# Designing a minibinder against a DUF4176 domain-containing protein

The target is a DUF4176 domain-containing protein from the Terrabacteria group.

Target sequence: MYKNLLPIGSVVLLKGGKQRVMITGRVLTRAGDPIVYDYAGCRFPQGIGADNTLFFNRDLVDRVFFLGLQDEEELAYEKYLAGIDHVEMKDGRLVPVMINK

Starting binder sequence: GERERELAALEGQFLQAAFRILRSAVRRGYSFDEARERLAAIAEGHREMFAQSGFDEEFDALVRPVVPIYREVMRRAQ

Modelled complex:
Amino acid sequence: MYKNLLPIGSVVLLKGGKQRVMITGRVLTRAGDPIVYDYAGCRFPQGIGADNTLFFNRDLVDRVFFLGLQDEEELAYEKYLAGIDHVEMKDGRLVPVMINK
Amino acid sequence: GERERELAALEGQFLQAAFRILRSAVRRGYSFDEARERLAAIAEGHREMFAQSGFDEEFDALVRPVVPIYREVMRRAQ
């Protein structure tokens, strides 16, 4: 299992699935749902569609085919995300609660 | 064969990422320790990609010479 969050642009296969998925978002909710997911993704190579966004957690990742770009900005964001203990929904906004507390 | 091509692709992807980090570290004036930290950060995901195909030892062998290259390049850049 990939314990650390994968960078956006990574291409994966989900357990039980045949369709490869490109990761497009991390640590997010879907509209009308307070559940926080590790990932959002779209079909690879088709891309983002109007209603085809998948939401899933790291334990559902079966195989990684490509790791997305990890430049300085992405690595800084990974470090920020790694500091999040959990996320709360307040006033319609995601609010991270940091481990450091 | 197919397994050898898979390994070569994994090695290529890691080396491209590692040298991109090194080039950025030189451009930004990082210390060796700062550059090595970034290398370690990208290495976790790449290690797992190698591991998923049974190439754990090959990853260790690949990474071993990269660290001295980082050290020498960063030393010269300072």

All structures and binding changes described here are computational predictions, not experimental observations.

## Around target E72

The first variant changes the binder's I to M at position 21 and Y to R at position 30, and predicted binding is stronger. On helix 1, I21 only grazes target Q70 and L75, whereas the flexible methionine rests against target D71 and E72. In the following loop, Y30 packs against and hydrogen-bonds to target E72, while arginine forms a salt bridge with it. Either mutation could explain the gain, and both enter the running best.

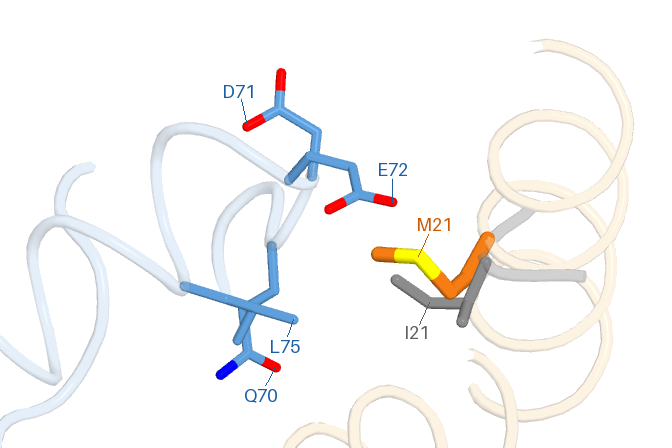
I to M at position 21 near target Q70, D71, E72 and L75, with the old side chain gray, the new one orange and target residues blue. Here and below, any dashes link polar atoms that lie close in one sampled model; a bond that most other predictions lack is treated as absent in the text.

## The target's N-terminus and the strand from R63

Changing M to Y at position 49 and Q to V at position 52, both on helix 2, makes predicted binding much weaker. In the running best, M49 lies against target V64, F65 and L67, and Q52 hydrogen-bonds to target Y2 and the backbone of V64. Tyrosine may be too bulky, and valine's side chain cannot form hydrogen bonds, but the variant has no reliable modelled placement to check either idea.

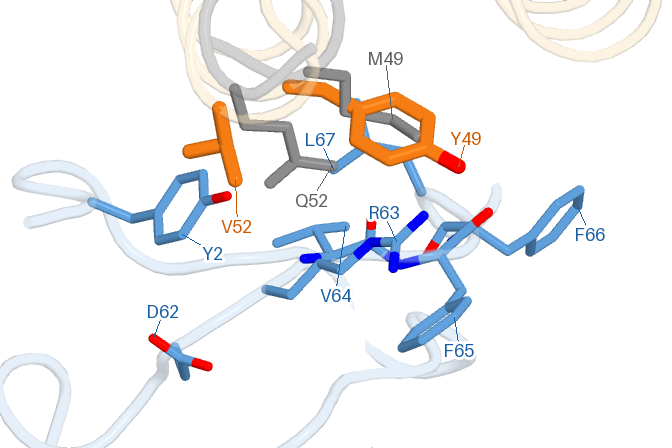
M to Y at position 49 and Q to V at position 52, with target Y2 and D62 through L67.

The next variant combines E to M at position 6, Q to H at position 13, E to L at position 44 and G to E at position 45. The predicted effect is strongly negative. Beforehand, binder E6 pairs with target R63, Q13 hydrogen-bonds to the backbone of target L67, and E44 to target N4, while G45 sits close to target Y2 and L67. Lost polar contacts or crowding could be responsible, though the new complex is too uncertain to tell.

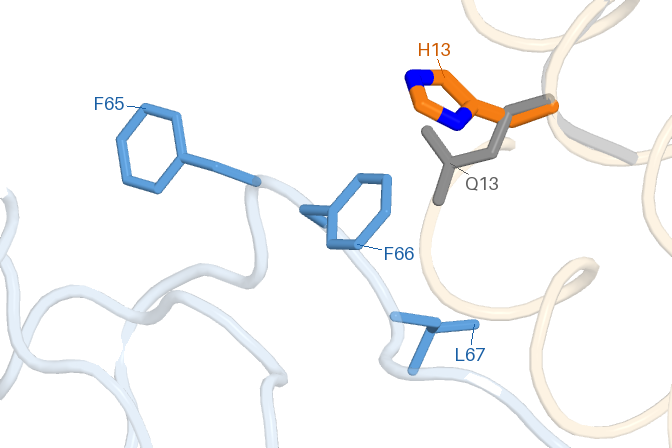
Q to H at position 13, overlaid on the earlier design's pose, with target F65, F66 and L67.

## The target helix at E72 and L75

On its own, R to E at position 30 weakens predicted binding. The loop residue loses contact with target E72, and although binder R28 gains a salt bridge to that glutamate, binder R38 loses its own. Placing one acid near another is the likely problem, so R30 stays.

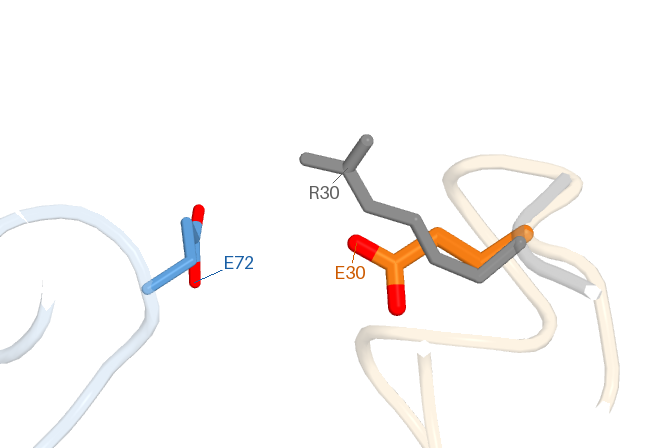
R to E at position 30, with target E72.

With R to F at position 38, the predicted effect is positive. This helix 2 arginine packs against target E72 and L75 and forms a salt bridge with E72. Phenylalanine gives up the bridge but keeps the packing, suggesting that a hydrophobic ring suits the leucine and the glutamate's carbon stem better. F38 joins the running best.

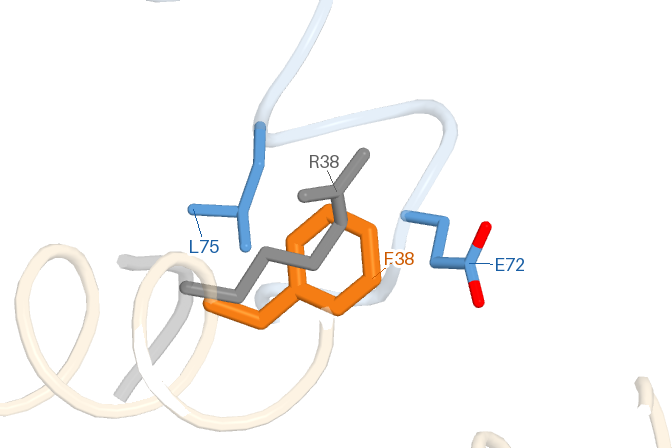
R to F at position 38, with target E72 and L75.

## Helix 2 and its neighbours across the interface

Mutating M to L at position 49 leaves predicted binding about the same. Leucine still meets target V64 and L67 but not F65, and the backbone hydrogen bonds from binder positions 48 and 49 to target Y2 disappear. The remaining hydrophobic contact seems sufficient. The running best keeps M49.

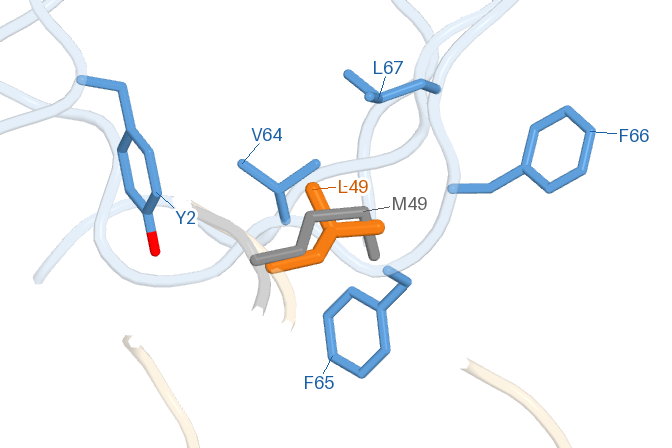
M to L at position 49, with target Y2 and V64 through L67.

Together, E to F at position 6, S to F at position 24, E to Y at position 44 and E to D at position 48 give much weaker predicted binding. Binder F24 gains packing against target E72, but position 6 loses its salt bridge to target R63. Y44 and D48 still touch target N4 and Y2, respectively, without the earlier hydrogen bonds. The added rings apparently do not repay the polar losses.

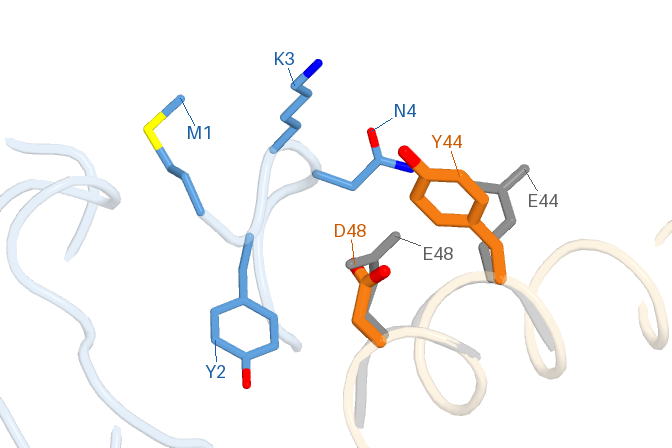
E to Y at position 44 and E to D at position 48, with target M1 through N4.

Another variant carries R to K at position 30, A to P at position 41, E to K at position 44 and M to N at position 49. Predicted binding is far weaker, and no dependable bound arrangement emerges. The original residues contact target E72, L75, N4 and the V64 patch, respectively. Proline may distort helix 2, and polar asparagine may suit that hydrophobic patch poorly.

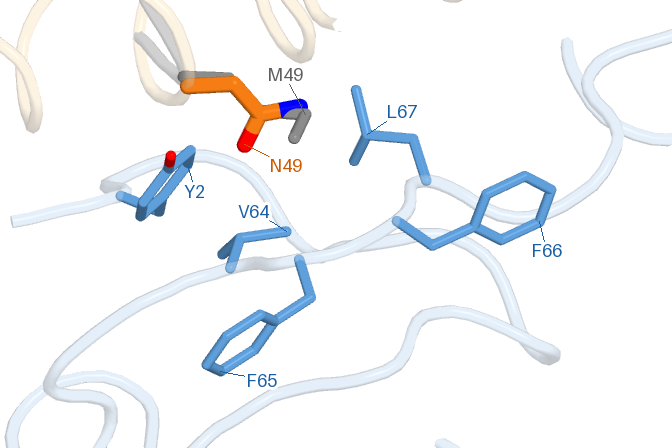
M to N at position 49, overlaid on the earlier design's pose, with target Y2 and V64 through L67.

For D to E at position 33 with E to Q at position 48, the predicted effect is neutral. Neither acid at position 33 stays in contact with the target, and Q48 reproduces E48's packing and backbone hydrogen bond with target Y2. Neither mutation is kept.

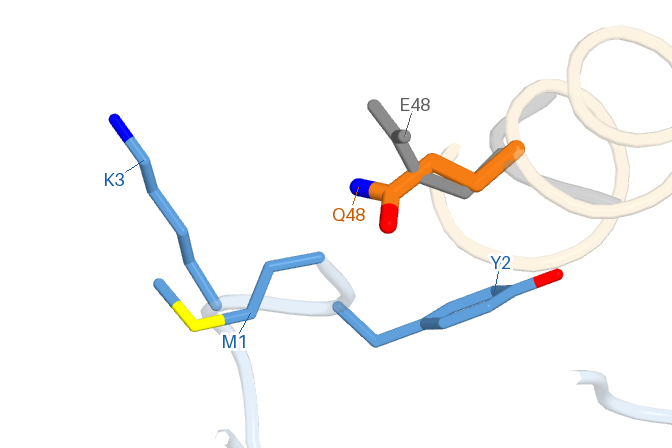
E to Q at position 48, with target M1, Y2 and K3.

Combining E to F at position 6, Q to T at position 13, R to S at position 20 and E to Y at position 44 has a large negative predicted effect. The helix 1 positions let go of target R63, F66, L67 and L69, while Y44 replaces a hydrogen bond to target N4 with packing. This broad loss along helix 1 plausibly explains much of the result.

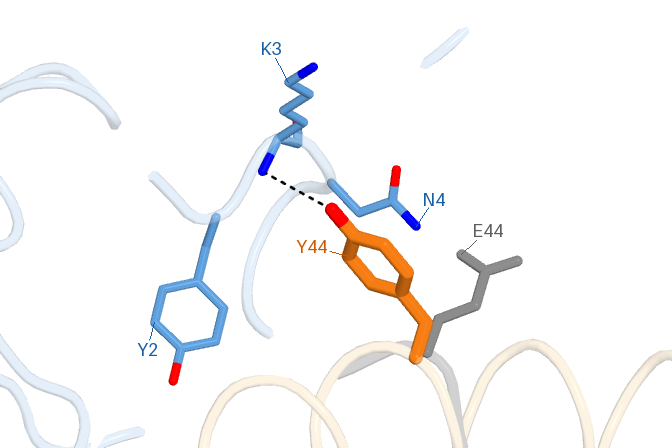
E to Y at position 44, with target Y2, K3 and N4.

Next come S to N at position 24, F to Q at position 38, E to L at position 48 and M to R at position 49. Predicted binding is much weaker. Binder Q38 hydrogen-bonds to target E72 and R49 to the backbone of target F65, yet L48 leaves target Y2 and binder Q13 loses its hold on target F66 and L67. The new bonds may not offset these losses or the cost of placing a charge against hydrophobic residues.

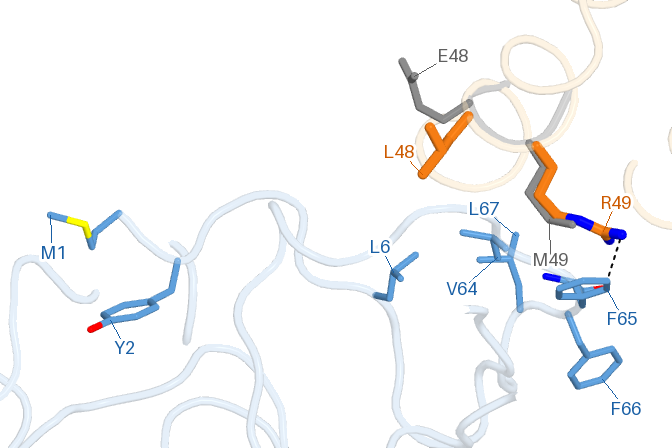
M to R at position 49 and E to L at position 48, with target Y2, L6 and V64 through L67.

With R to Y at position 30, F to Y at position 38, G to I at position 45 and M to L at position 49, the predicted effect is strongly negative. Binder Y38 retains the ring's packing, and I45 presses against target N4 and L67. However, position 30 loses its salt bridge to target E72, binder E6 its bridge to target R63, and binder E44 its hydrogen bond to target N4. L49 is tolerated alone, so the lost arginine and the bulk at position 45 are likelier causes.

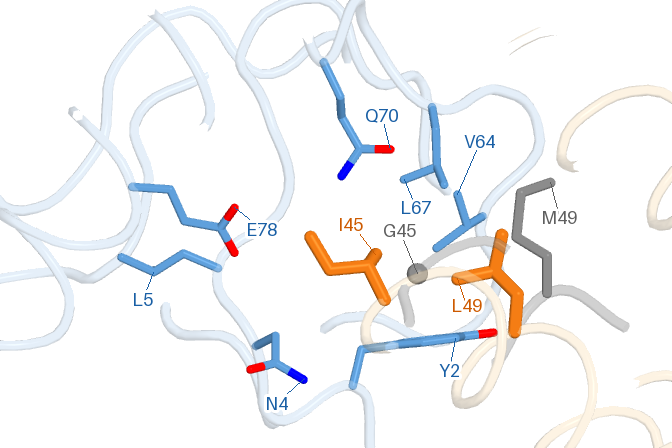
M to L at position 49 and G to I at position 45, with target Y2, N4, V64 and L67.

## Helix 3 and the edge near target Y2

After D to E at position 56, predicted binding is essentially unchanged. This helix 3 position has no lasting contact with the target in either form, and D56 stays.

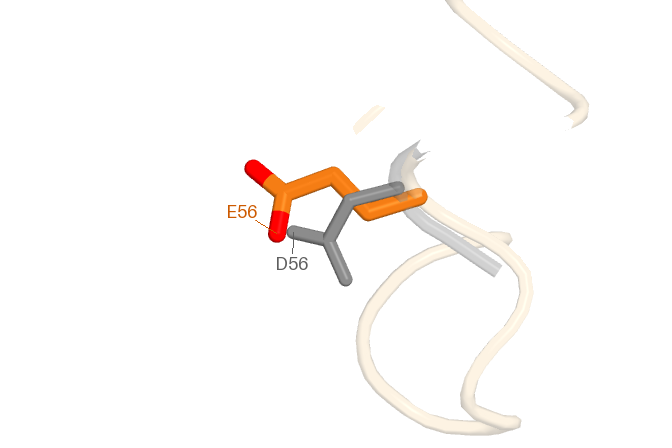
D to E at position 56, with no target residue near enough to draw.

Tested alone, E to Q at position 48 has a neutral predicted effect. Packing against target Y2 persists, as does the hydrogen bond, which uses the binder's backbone. The charge therefore appears dispensable, though the running best retains E48.

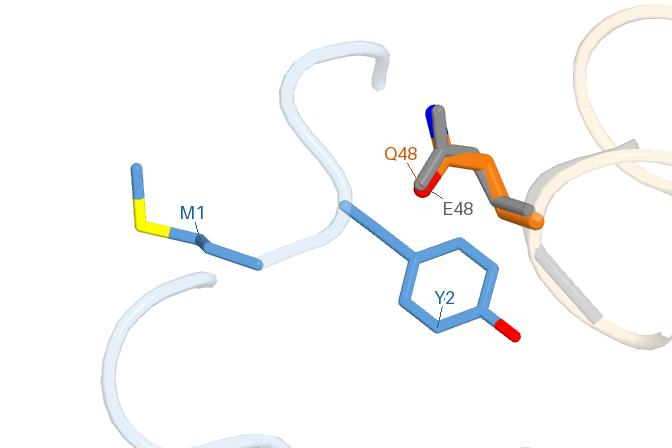
E to Q at position 48, with target M1 and Y2.

## From target L69 to K79

Pairing R to H at position 20 with F to P at position 38 weakens predicted binding. Binder H20 only brushes target L69, where arginine packs, and P38 loses target E72 and scarcely reaches L75. Proline also lacks the backbone NH that helps hold a helix together, which may add to the cost.

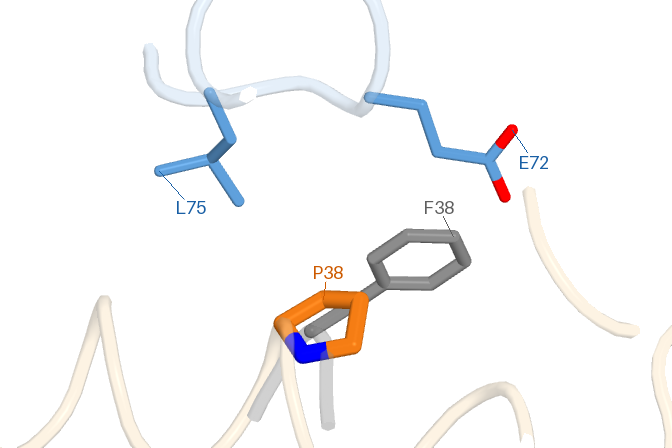
F to P at position 38, with target E72 and L75.

For R to Y at position 30 with E to Y at position 37, the predicted effect is negative. Y30 offers target E72 a hydrogen bond and packing in place of a salt bridge, and on helix 2, Y37 gives up E37's bridge to target K79. Charge pairing seems useful here, although the two losses cannot be separated.

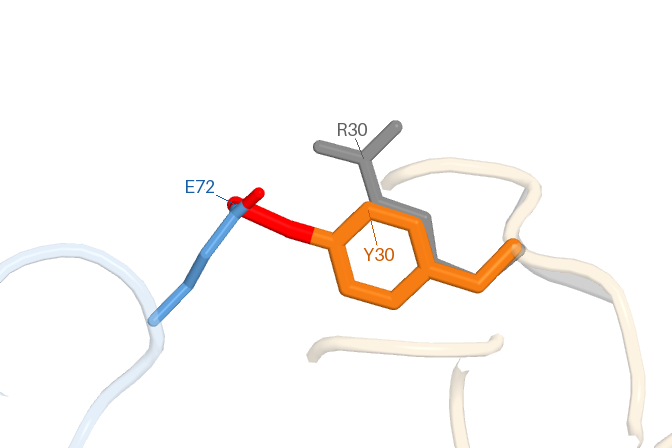
R to Y at position 30, with target E72.

## Target R63, V64 and the wider interface

A further variant makes E to R at position 6, A to D at position 9, M to I at position 49 and S to D at position 53. Predicted binding is stronger. Binder R6 trades the salt bridge with target R63 for packing against it and a hydrogen bond to the backbone of target V64. I49 nestles against target Y2, V64 and L67, and binder E48 gains contact with target K3. D9 merely skims target F65, while D53 loses serine's hydrogen bond to target R63.

The new packing and backbone bonding may outweigh having two positive charges close together, but the contacts single out no cause. All four mutations enter the running best.

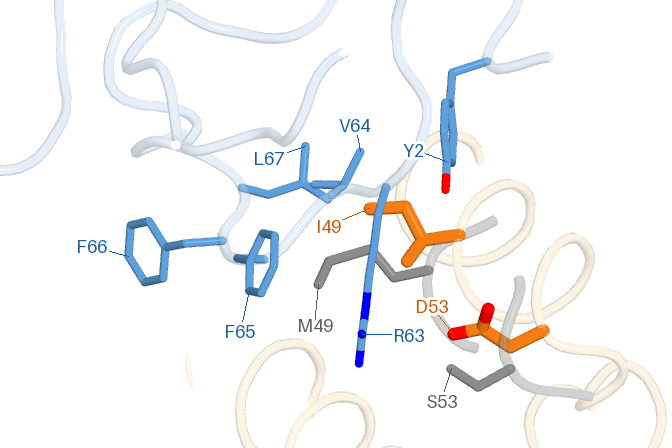
M to I at position 49 and S to D at position 53, with target Y2 and R63 through L67.

Changing R to Y at position 6, R to Q at position 28, R to E at position 30 and Q to L at position 52 makes predicted binding far weaker. In the running best, R6 engages target R63 and V64, Q52 touches target Y2, and R28 and R30 meet target E72. The variant cannot be placed reliably, but removing both arginines near E72 while adding an acid probably contributes.

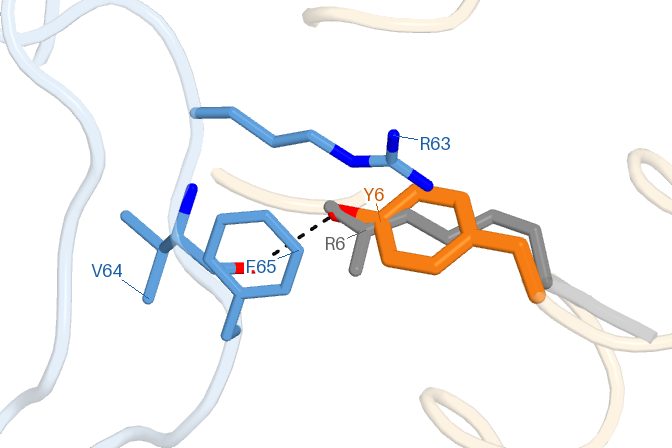
R to Y at position 6, with target R63, V64 and F65.

## The whole interface

The best design overall is: GERERRLADLEGQFLQAAFRMLRSAVRRGRSFDEAREFLAAIAEGHREIFAQDGFDEEFDALVRPVVPIYREVMRRAQ

It differs from the start by R6, D9, M21, R30, F38, I49 and D53, and its predicted binding is much stronger, with a confidently modelled interface.

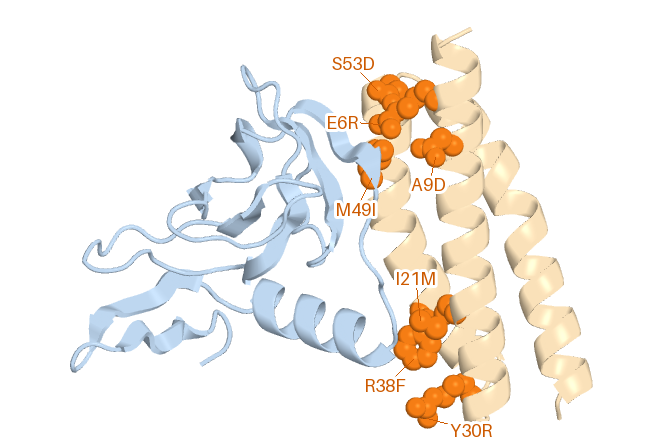
The final complex, with the target pale blue, the binder pale orange and side chains that differ from the start as orange spheres.

Around target E72 and L75, the predictions favor a positive charge beside hydrophobic packing. Single mutations support arginine over glutamate at binder position 30 and phenylalanine over arginine at position 38. Binder M21, R28, A41 and I42 fill out this patch.

Against target Y2, V64 and L67, they favor a nonaromatic hydrophobic residue at binder position 49, such as M, L or I. The best design surrounds it with polar side chains: R6 and Q13 hydrogen-bond to the target's backbone, E2 pairs with target R63, E44 bonds to target N4, and Q52 rests on target Y2. Binder position 48 accepts E or Q.

The predictions argue against an acid at binder position 30. Less certainly, because these mutations come only in groups, they also disfavor proline in helix 2, bulk in place of G45, aromatic residues at positions 6 and 44, and polar or charged residues at position 49.